Editing an antibody Fv against ribosomal protein uS17

The starting design is an antibody Fv whose heavy-chain loops lie across the strands of small ribosomal subunit protein uS17 from Verrucomicrobiota. All structures and binding changes here are computed predictions, not experimental observations.

Target: MSERNSRKDLIGIVSSRSGDKTIKVTYFYKIPHPLYKKEIKRKTVLHVHDDKNECKVGDKVEVMETRPLSKLKRWRVVRVVETAPTI

Starting design: VH: QVQLVESGGGVVQPGRSLRLSCAASGFYFNLYVMHWVRQAPGKGLEWVAVMDIPFDEKDYVDSVKGRFTISRDNSKNTLYLQMNRLRAEDTAVYYCARNINDLDSPDPYYLNQGMEVWGQGTTVTVSS VL: DIQMTQSPSSLSASVGDRVTITCRASQGIDNNLGWYQQKPGKAPKRLIYAASNLQSGVPSRFSGSGSGTEFTLTISSVQPEDFVTYYCLQTLEYPLTFGGGTKVEIK

Numbering is sequential along each chain. Heavy-chain CDR-H1 sits by target Ile13, Val57 and Gly58. CDR-H2 covers target Phe28, with heavy-chain Asp52 and Glu57 both forming salt bridges to target Lys41. CDR-H3 runs along target Ile40 to Lys43 and reaches across to Ser16 and Thr26. This design is the first baseline.

1. With glutamine in place of heavy-chain Leu31, the variant ranks lower. The CDR-H1 leucine rests against target Ile13 and Gly58, a patch that probably suits a polar amide less well. The variant cannot be placed reliably, so its contacts are unknown.

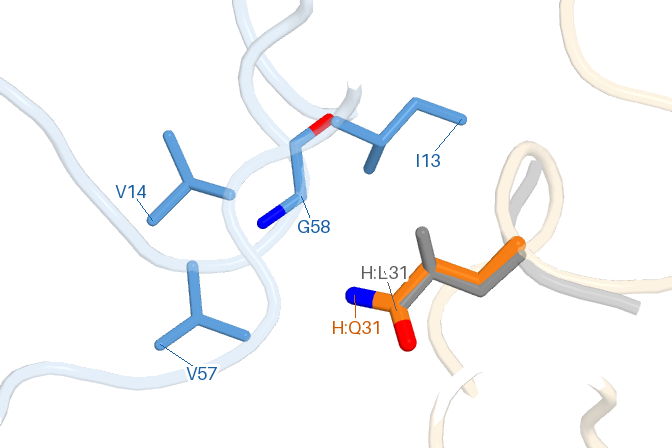
Glutamine (orange) in place of heavy-chain Leu31 (gray), with target Ile13, Val14, Val57 and Gly58 in blue. Only one of the repeated predictions is pictured each time, with dashes for its possible hydrogen bonds; the text goes by what most predictions agree on, which may be fewer bonds.

2. Aspartate in place of heavy-chain Glu57 leaves the ranking about level, and the baseline stays. The shorter acid pairs with target Lys30 instead of Lys41. Heavy-chain Phe55 gains packing while CDR-H3 loses hydrogen bonds to target Ser16 and Thr26, so gains and losses may cancel.

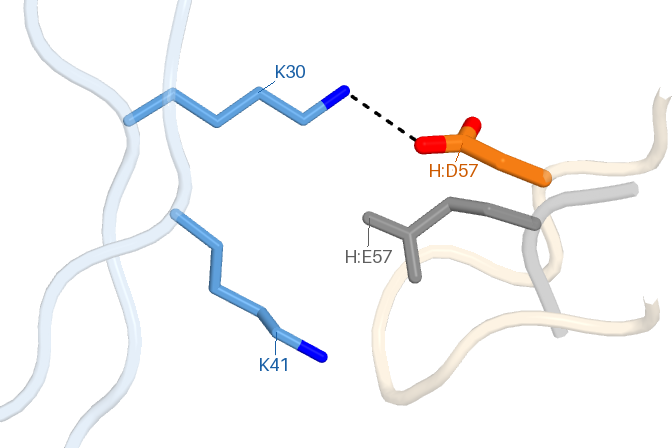
Aspartate in place of heavy-chain Glu57, with target Lys30 and Lys41.

3. Proline in place of heavy-chain Glu57, together with lysine in place of heavy-chain Tyr109, ranks lower. No dependable pose emerges. The edits remove an acid paired with target Lys41 and put a positive charge where a ring lay against target Ile40 and Arg42. Either could be costly.

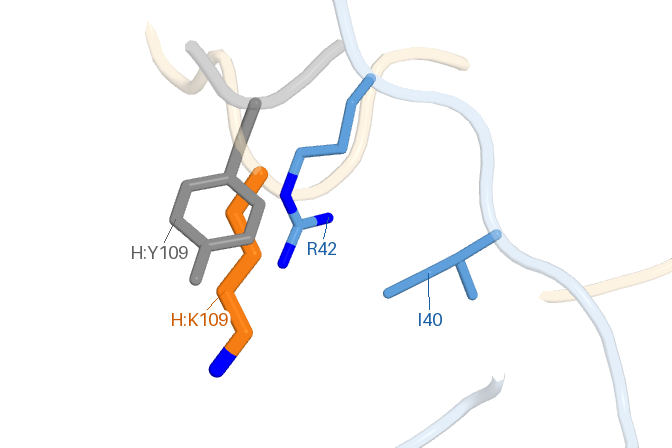
Lysine in place of heavy-chain Tyr109, with target Ile40 and Arg42.

4. Putting aspartate in place of heavy-chain Pro108 makes little difference to the ranking and is not kept. Proline leans on target Arg42 and shares a backbone hydrogen bond with Lys43. An acid might seem suited to that basic stretch, but this one only grazes the arginine.

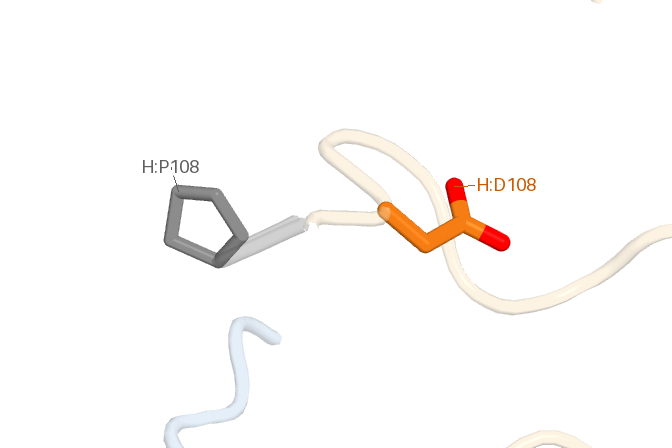
Aspartate in place of heavy-chain Pro108, with the old binder overlaid on the new pose.

5. The variant with arginine in place of heavy-chain Tyr110 ranks about the same and is set aside. The ring's packing against target Phe28, Lys41 and Lys43 disappears, and arginine finds no lasting partner. Heavy-chain Asp102 may compensate by meeting target Phe28 and pairing with Lys41.

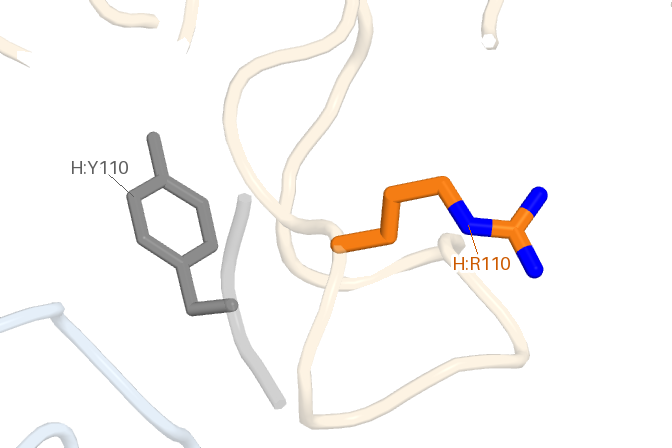
Arginine in place of heavy-chain Tyr110, with the old binder overlaid on the new pose.

6. With threonine in place of heavy-chain Ile100, the variant ranks far higher and becomes the baseline. Neither residue touches the target consistently, and heavy-chain Tyr109 loses its contact with target Ile40, so the contacts do not explain the gain. The smaller, polar side chain might change how CDR-H3 settles.

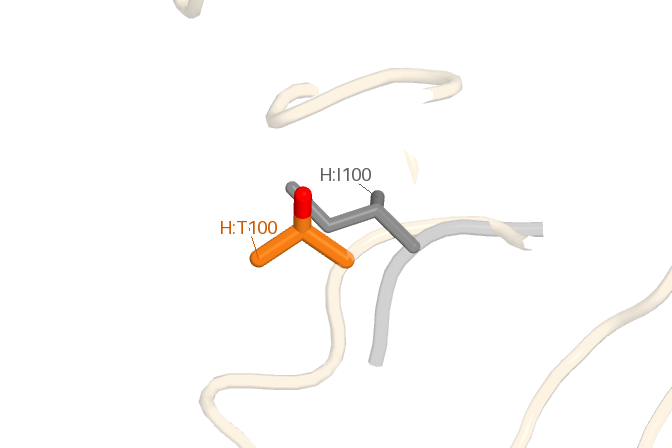
Threonine in place of heavy-chain Ile100.

7. Asparagine in place of heavy-chain Asp52 plus methionine in place of heavy-chain Phe55 ranks far lower. In the baseline, the aspartate pairs with target Lys41 and the ring lies against target Ile11 and Lys60. Losing either could matter, but the edits come together and yield no trustworthy pose.

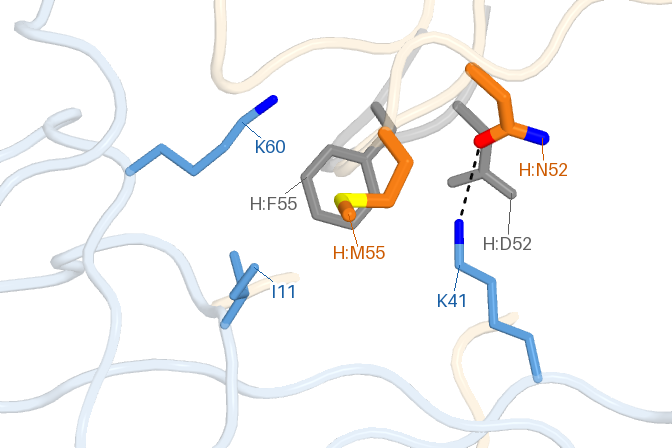
Asparagine and methionine in place of heavy-chain Asp52 and Phe55, with target Ile11, Lys41 and Lys60.

8. Valine in place of heavy-chain Tyr28 plus tryptophan in place of heavy-chain Phe55 ranks higher, and both edits join the baseline. The partners are unchanged: valine meets target Val57 and Ile87, and tryptophan meets target Ile11 and Lys60. A compact aliphatic group may fit the first patch better, or a broader ring the second, but their contributions cannot be separated.

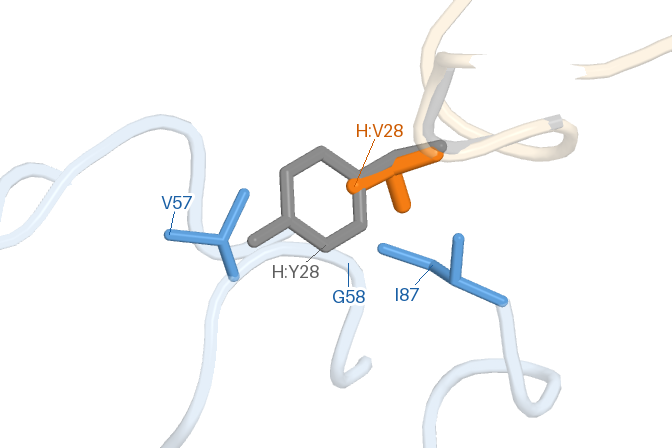
Valine in place of heavy-chain Tyr28, with target Val57, Gly58 and Ile87.

9. Glutamate in place of heavy-chain Trp55 ranks lower. The indole's packing against target Ile11 and Lys60 is lost, and the acid forms no stable contact, even with the lysine. This site appears to reward nonpolar surface more than a complementary charge.

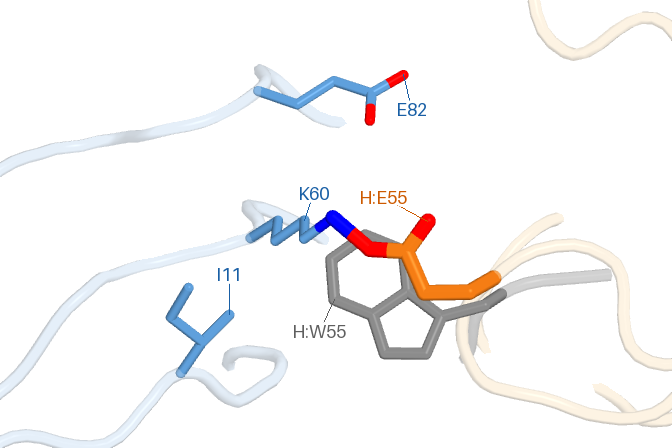
Glutamate in place of heavy-chain Trp55, with target Ile11, Lys60 and Glu82.

10. Combining glutamine in place of heavy-chain Glu57 with glutamate in place of light-chain Pro95 gives a lower ranking. Glutamine still touches target Lys41 but cannot form the salt bridge. Light-chain position 95 has no persistent target contact either way, although removing its proline could disturb CDR-L3.

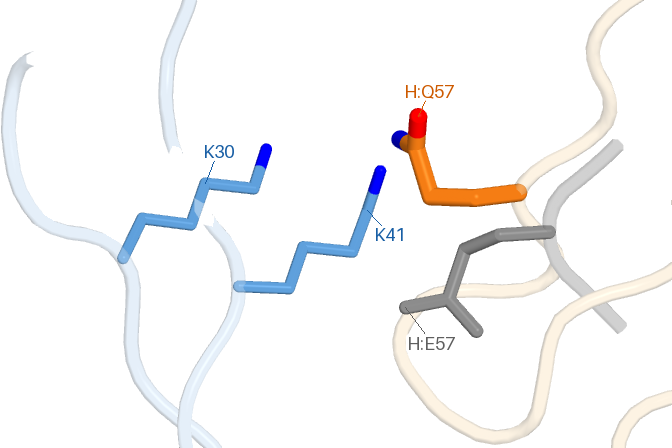
Glutamine in place of heavy-chain Glu57, with target Lys30 and Lys41.

11. With glutamine in place of heavy-chain Pro54, the design ranks lower. Contact with target Phe28 survives, but backbone hydrogen bonds from this position to target Lys60 and from heavy-chain Ile53 to target Lys41 do not. Proline's restricted backbone may hold CDR-H2 in shape for those bonds.

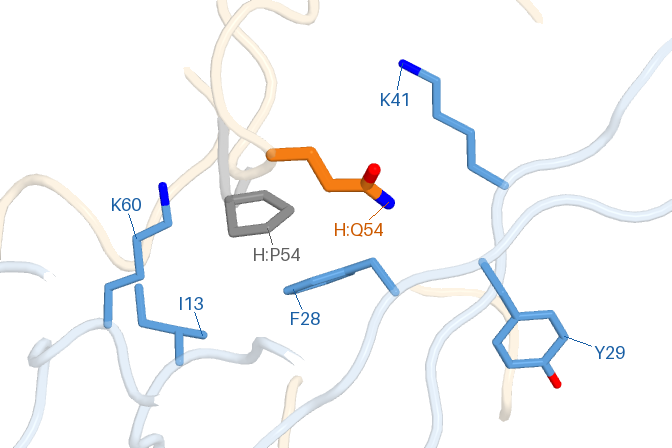
Glutamine in place of heavy-chain Pro54, with target Ile13, Phe28, Lys41 and Lys60.

12. Isoleucine in place of heavy-chain Pro54 ranks far lower. It too reaches target Phe28 and loses the same backbone bonds. Since polar and nonpolar replacements both fall short, proline's geometry probably matters more than its hydrophobicity.

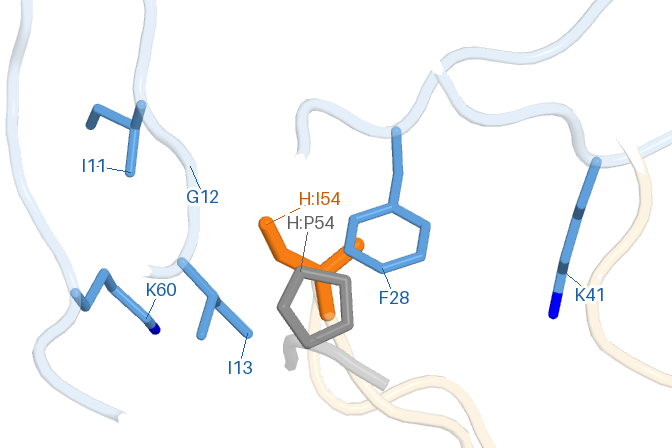
Isoleucine in place of heavy-chain Pro54, with target Ile11, Ile13, Phe28, Lys41 and Lys60.

13. A variant carrying threonine in place of heavy-chain Asn30 and tryptophan in place of heavy-chain Asp52 ranks far lower. Threonine preserves the hydrogen bond to the backbone of target Gly58 and the contact with Pro85. Tryptophan trades the salt bridge to target Lys41 for bulky packing, making it the likelier cause, though neither edit is tested alone.

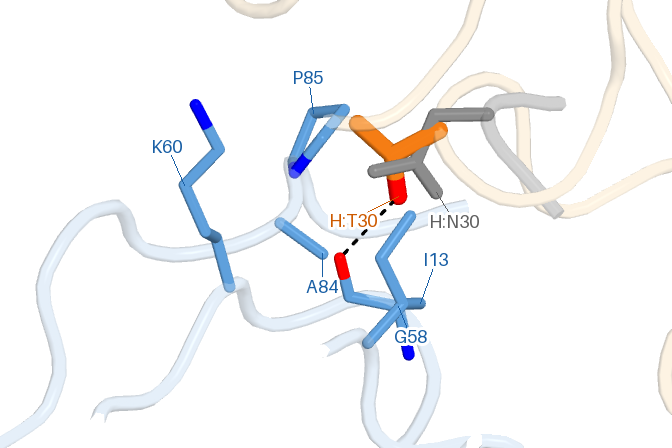
Threonine in place of heavy-chain Asn30, with target Ile13, Gly58 and Pro85.

14. Glycine in place of heavy-chain Asp102, paired with asparagine in place of light-chain Tyr94, ranks lower. The heavy-chain position loses its backbone hydrogen bond to target Lys43, and the light-chain position loses a faint contact with target Lys38. Glycine may loosen CDR-H3, but the light-chain edit could also contribute.

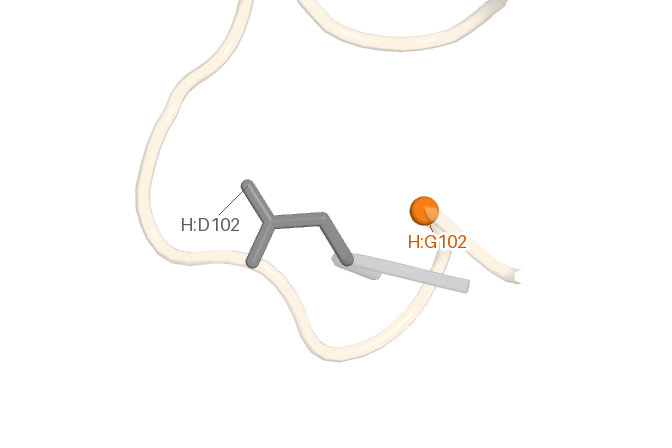
Glycine in place of heavy-chain Asp102.

15. Putting arginine in place of heavy-chain Ile53 lowers the ranking. Isoleucine sits against target Phe28 while its backbone bonds to target Lys41. Arginine only brushes the ring and loses the bond, suggesting that a long cation fits poorly beside the lysine.

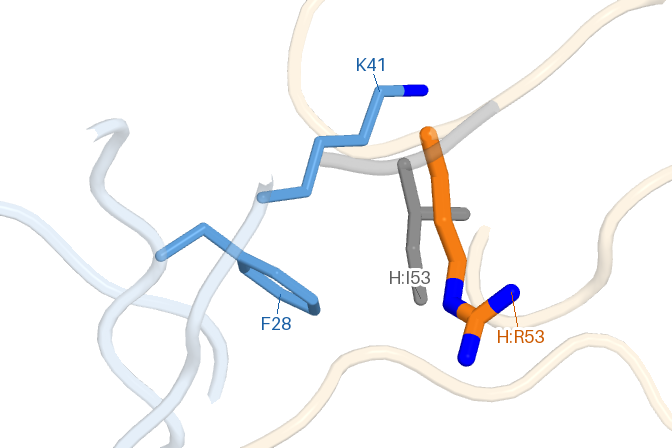
Arginine in place of heavy-chain Ile53, with target Phe28 and Lys41.

16. Lysine in place of heavy-chain Glu57 ranks lower. The salt bridge to target Lys41 gives way to a positive charge near target Lys30, where repulsion is likely. A preference for an acid fits all the variants here, since only aspartate holds level.

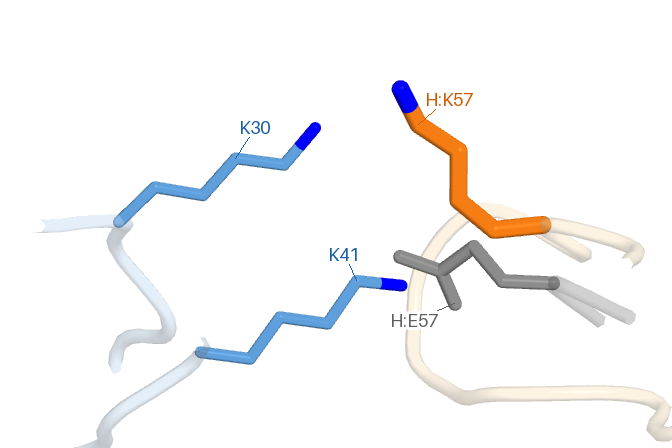
Lysine in place of heavy-chain Glu57, with target Lys30 and Lys41.

17. With methionine in place of heavy-chain Trp55 and aspartate in place of light-chain Glu93, the ranking is essentially unchanged, and neither edit is kept. Methionine retains target Lys60 but loses Ile11. Where glutamate only skimmed target Lys38, aspartate forms a salt bridge, and it also hydrogen-bonds to target Tyr36 and contacts Ile40. Light-chain gains may offset the lost heavy-chain packing.

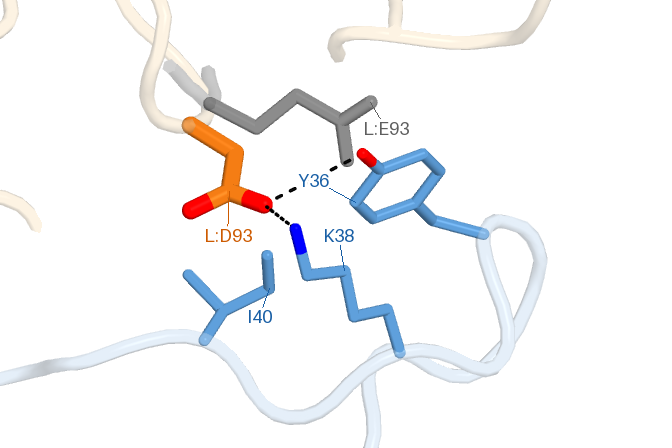
Aspartate in place of light-chain Glu93, with target Tyr36, Lys38 and Ile40.

The best design is variant 8, with valine in place of Tyr28, tryptophan in place of Phe55 and threonine in place of Ile100, all in the heavy chain. It ranks far higher than the start, and its interface is predicted with moderate confidence.

Final design: VH: QVQLVESGGGVVQPGRSLRLSCAASGFVFNLYVMHWVRQAPGKGLEWVAVMDIPWDEKDYVDSVKGRFTISRDNSKNTLYLQMNRLRAEDTAVYYCARNTNDLDSPDPYYLNQGMEVWGQGTTVTVSS VL: DIQMTQSPSSLSASVGDRVTITCRASQGIDNNLGWYQQKPGKAPKRLIYAASNLQSGVPSRFSGSGSGTEFTLTISSVQPEDFVTYYCLQTLEYPLTFGGGTKVEIK

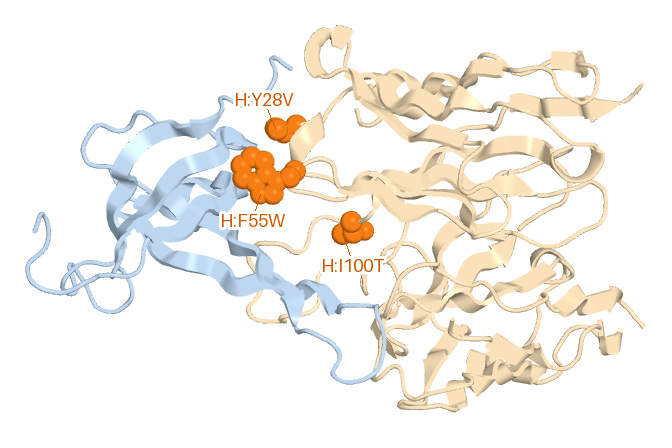
The final complex, with the target pale blue, the binder pale orange and side chains that differ from the start as orange spheres.

The predictions favor a binder that offers acids to target Lys41 and nonpolar surface to the nearby strands. In CDR-H2, that means heavy-chain Asp52 and an acid at 57, Ile53 and Pro54 against target Phe28, and a large aromatic at heavy-chain 55 over target Ile11 and Lys60. In CDR-H1, they favor hydrophobic heavy-chain Val28 and Leu31, with Asn30 bonding to the target backbone. The evidence for heavy-chain positions 28, 30 and 52 comes only from paired edits.

CDR-H3 holds target Lys43 largely through backbone hydrogen bonds. It tolerates the edits tried at heavy-chain 108 and 110, and does much better in the model with threonine than isoleucine at 100, outside the direct interface. The predictions argue against replacing heavy-chain Pro54, putting positive charge at heavy-chain 53 or 57, or swapping the packing residues at heavy-chain 31 and 55 for polar ones.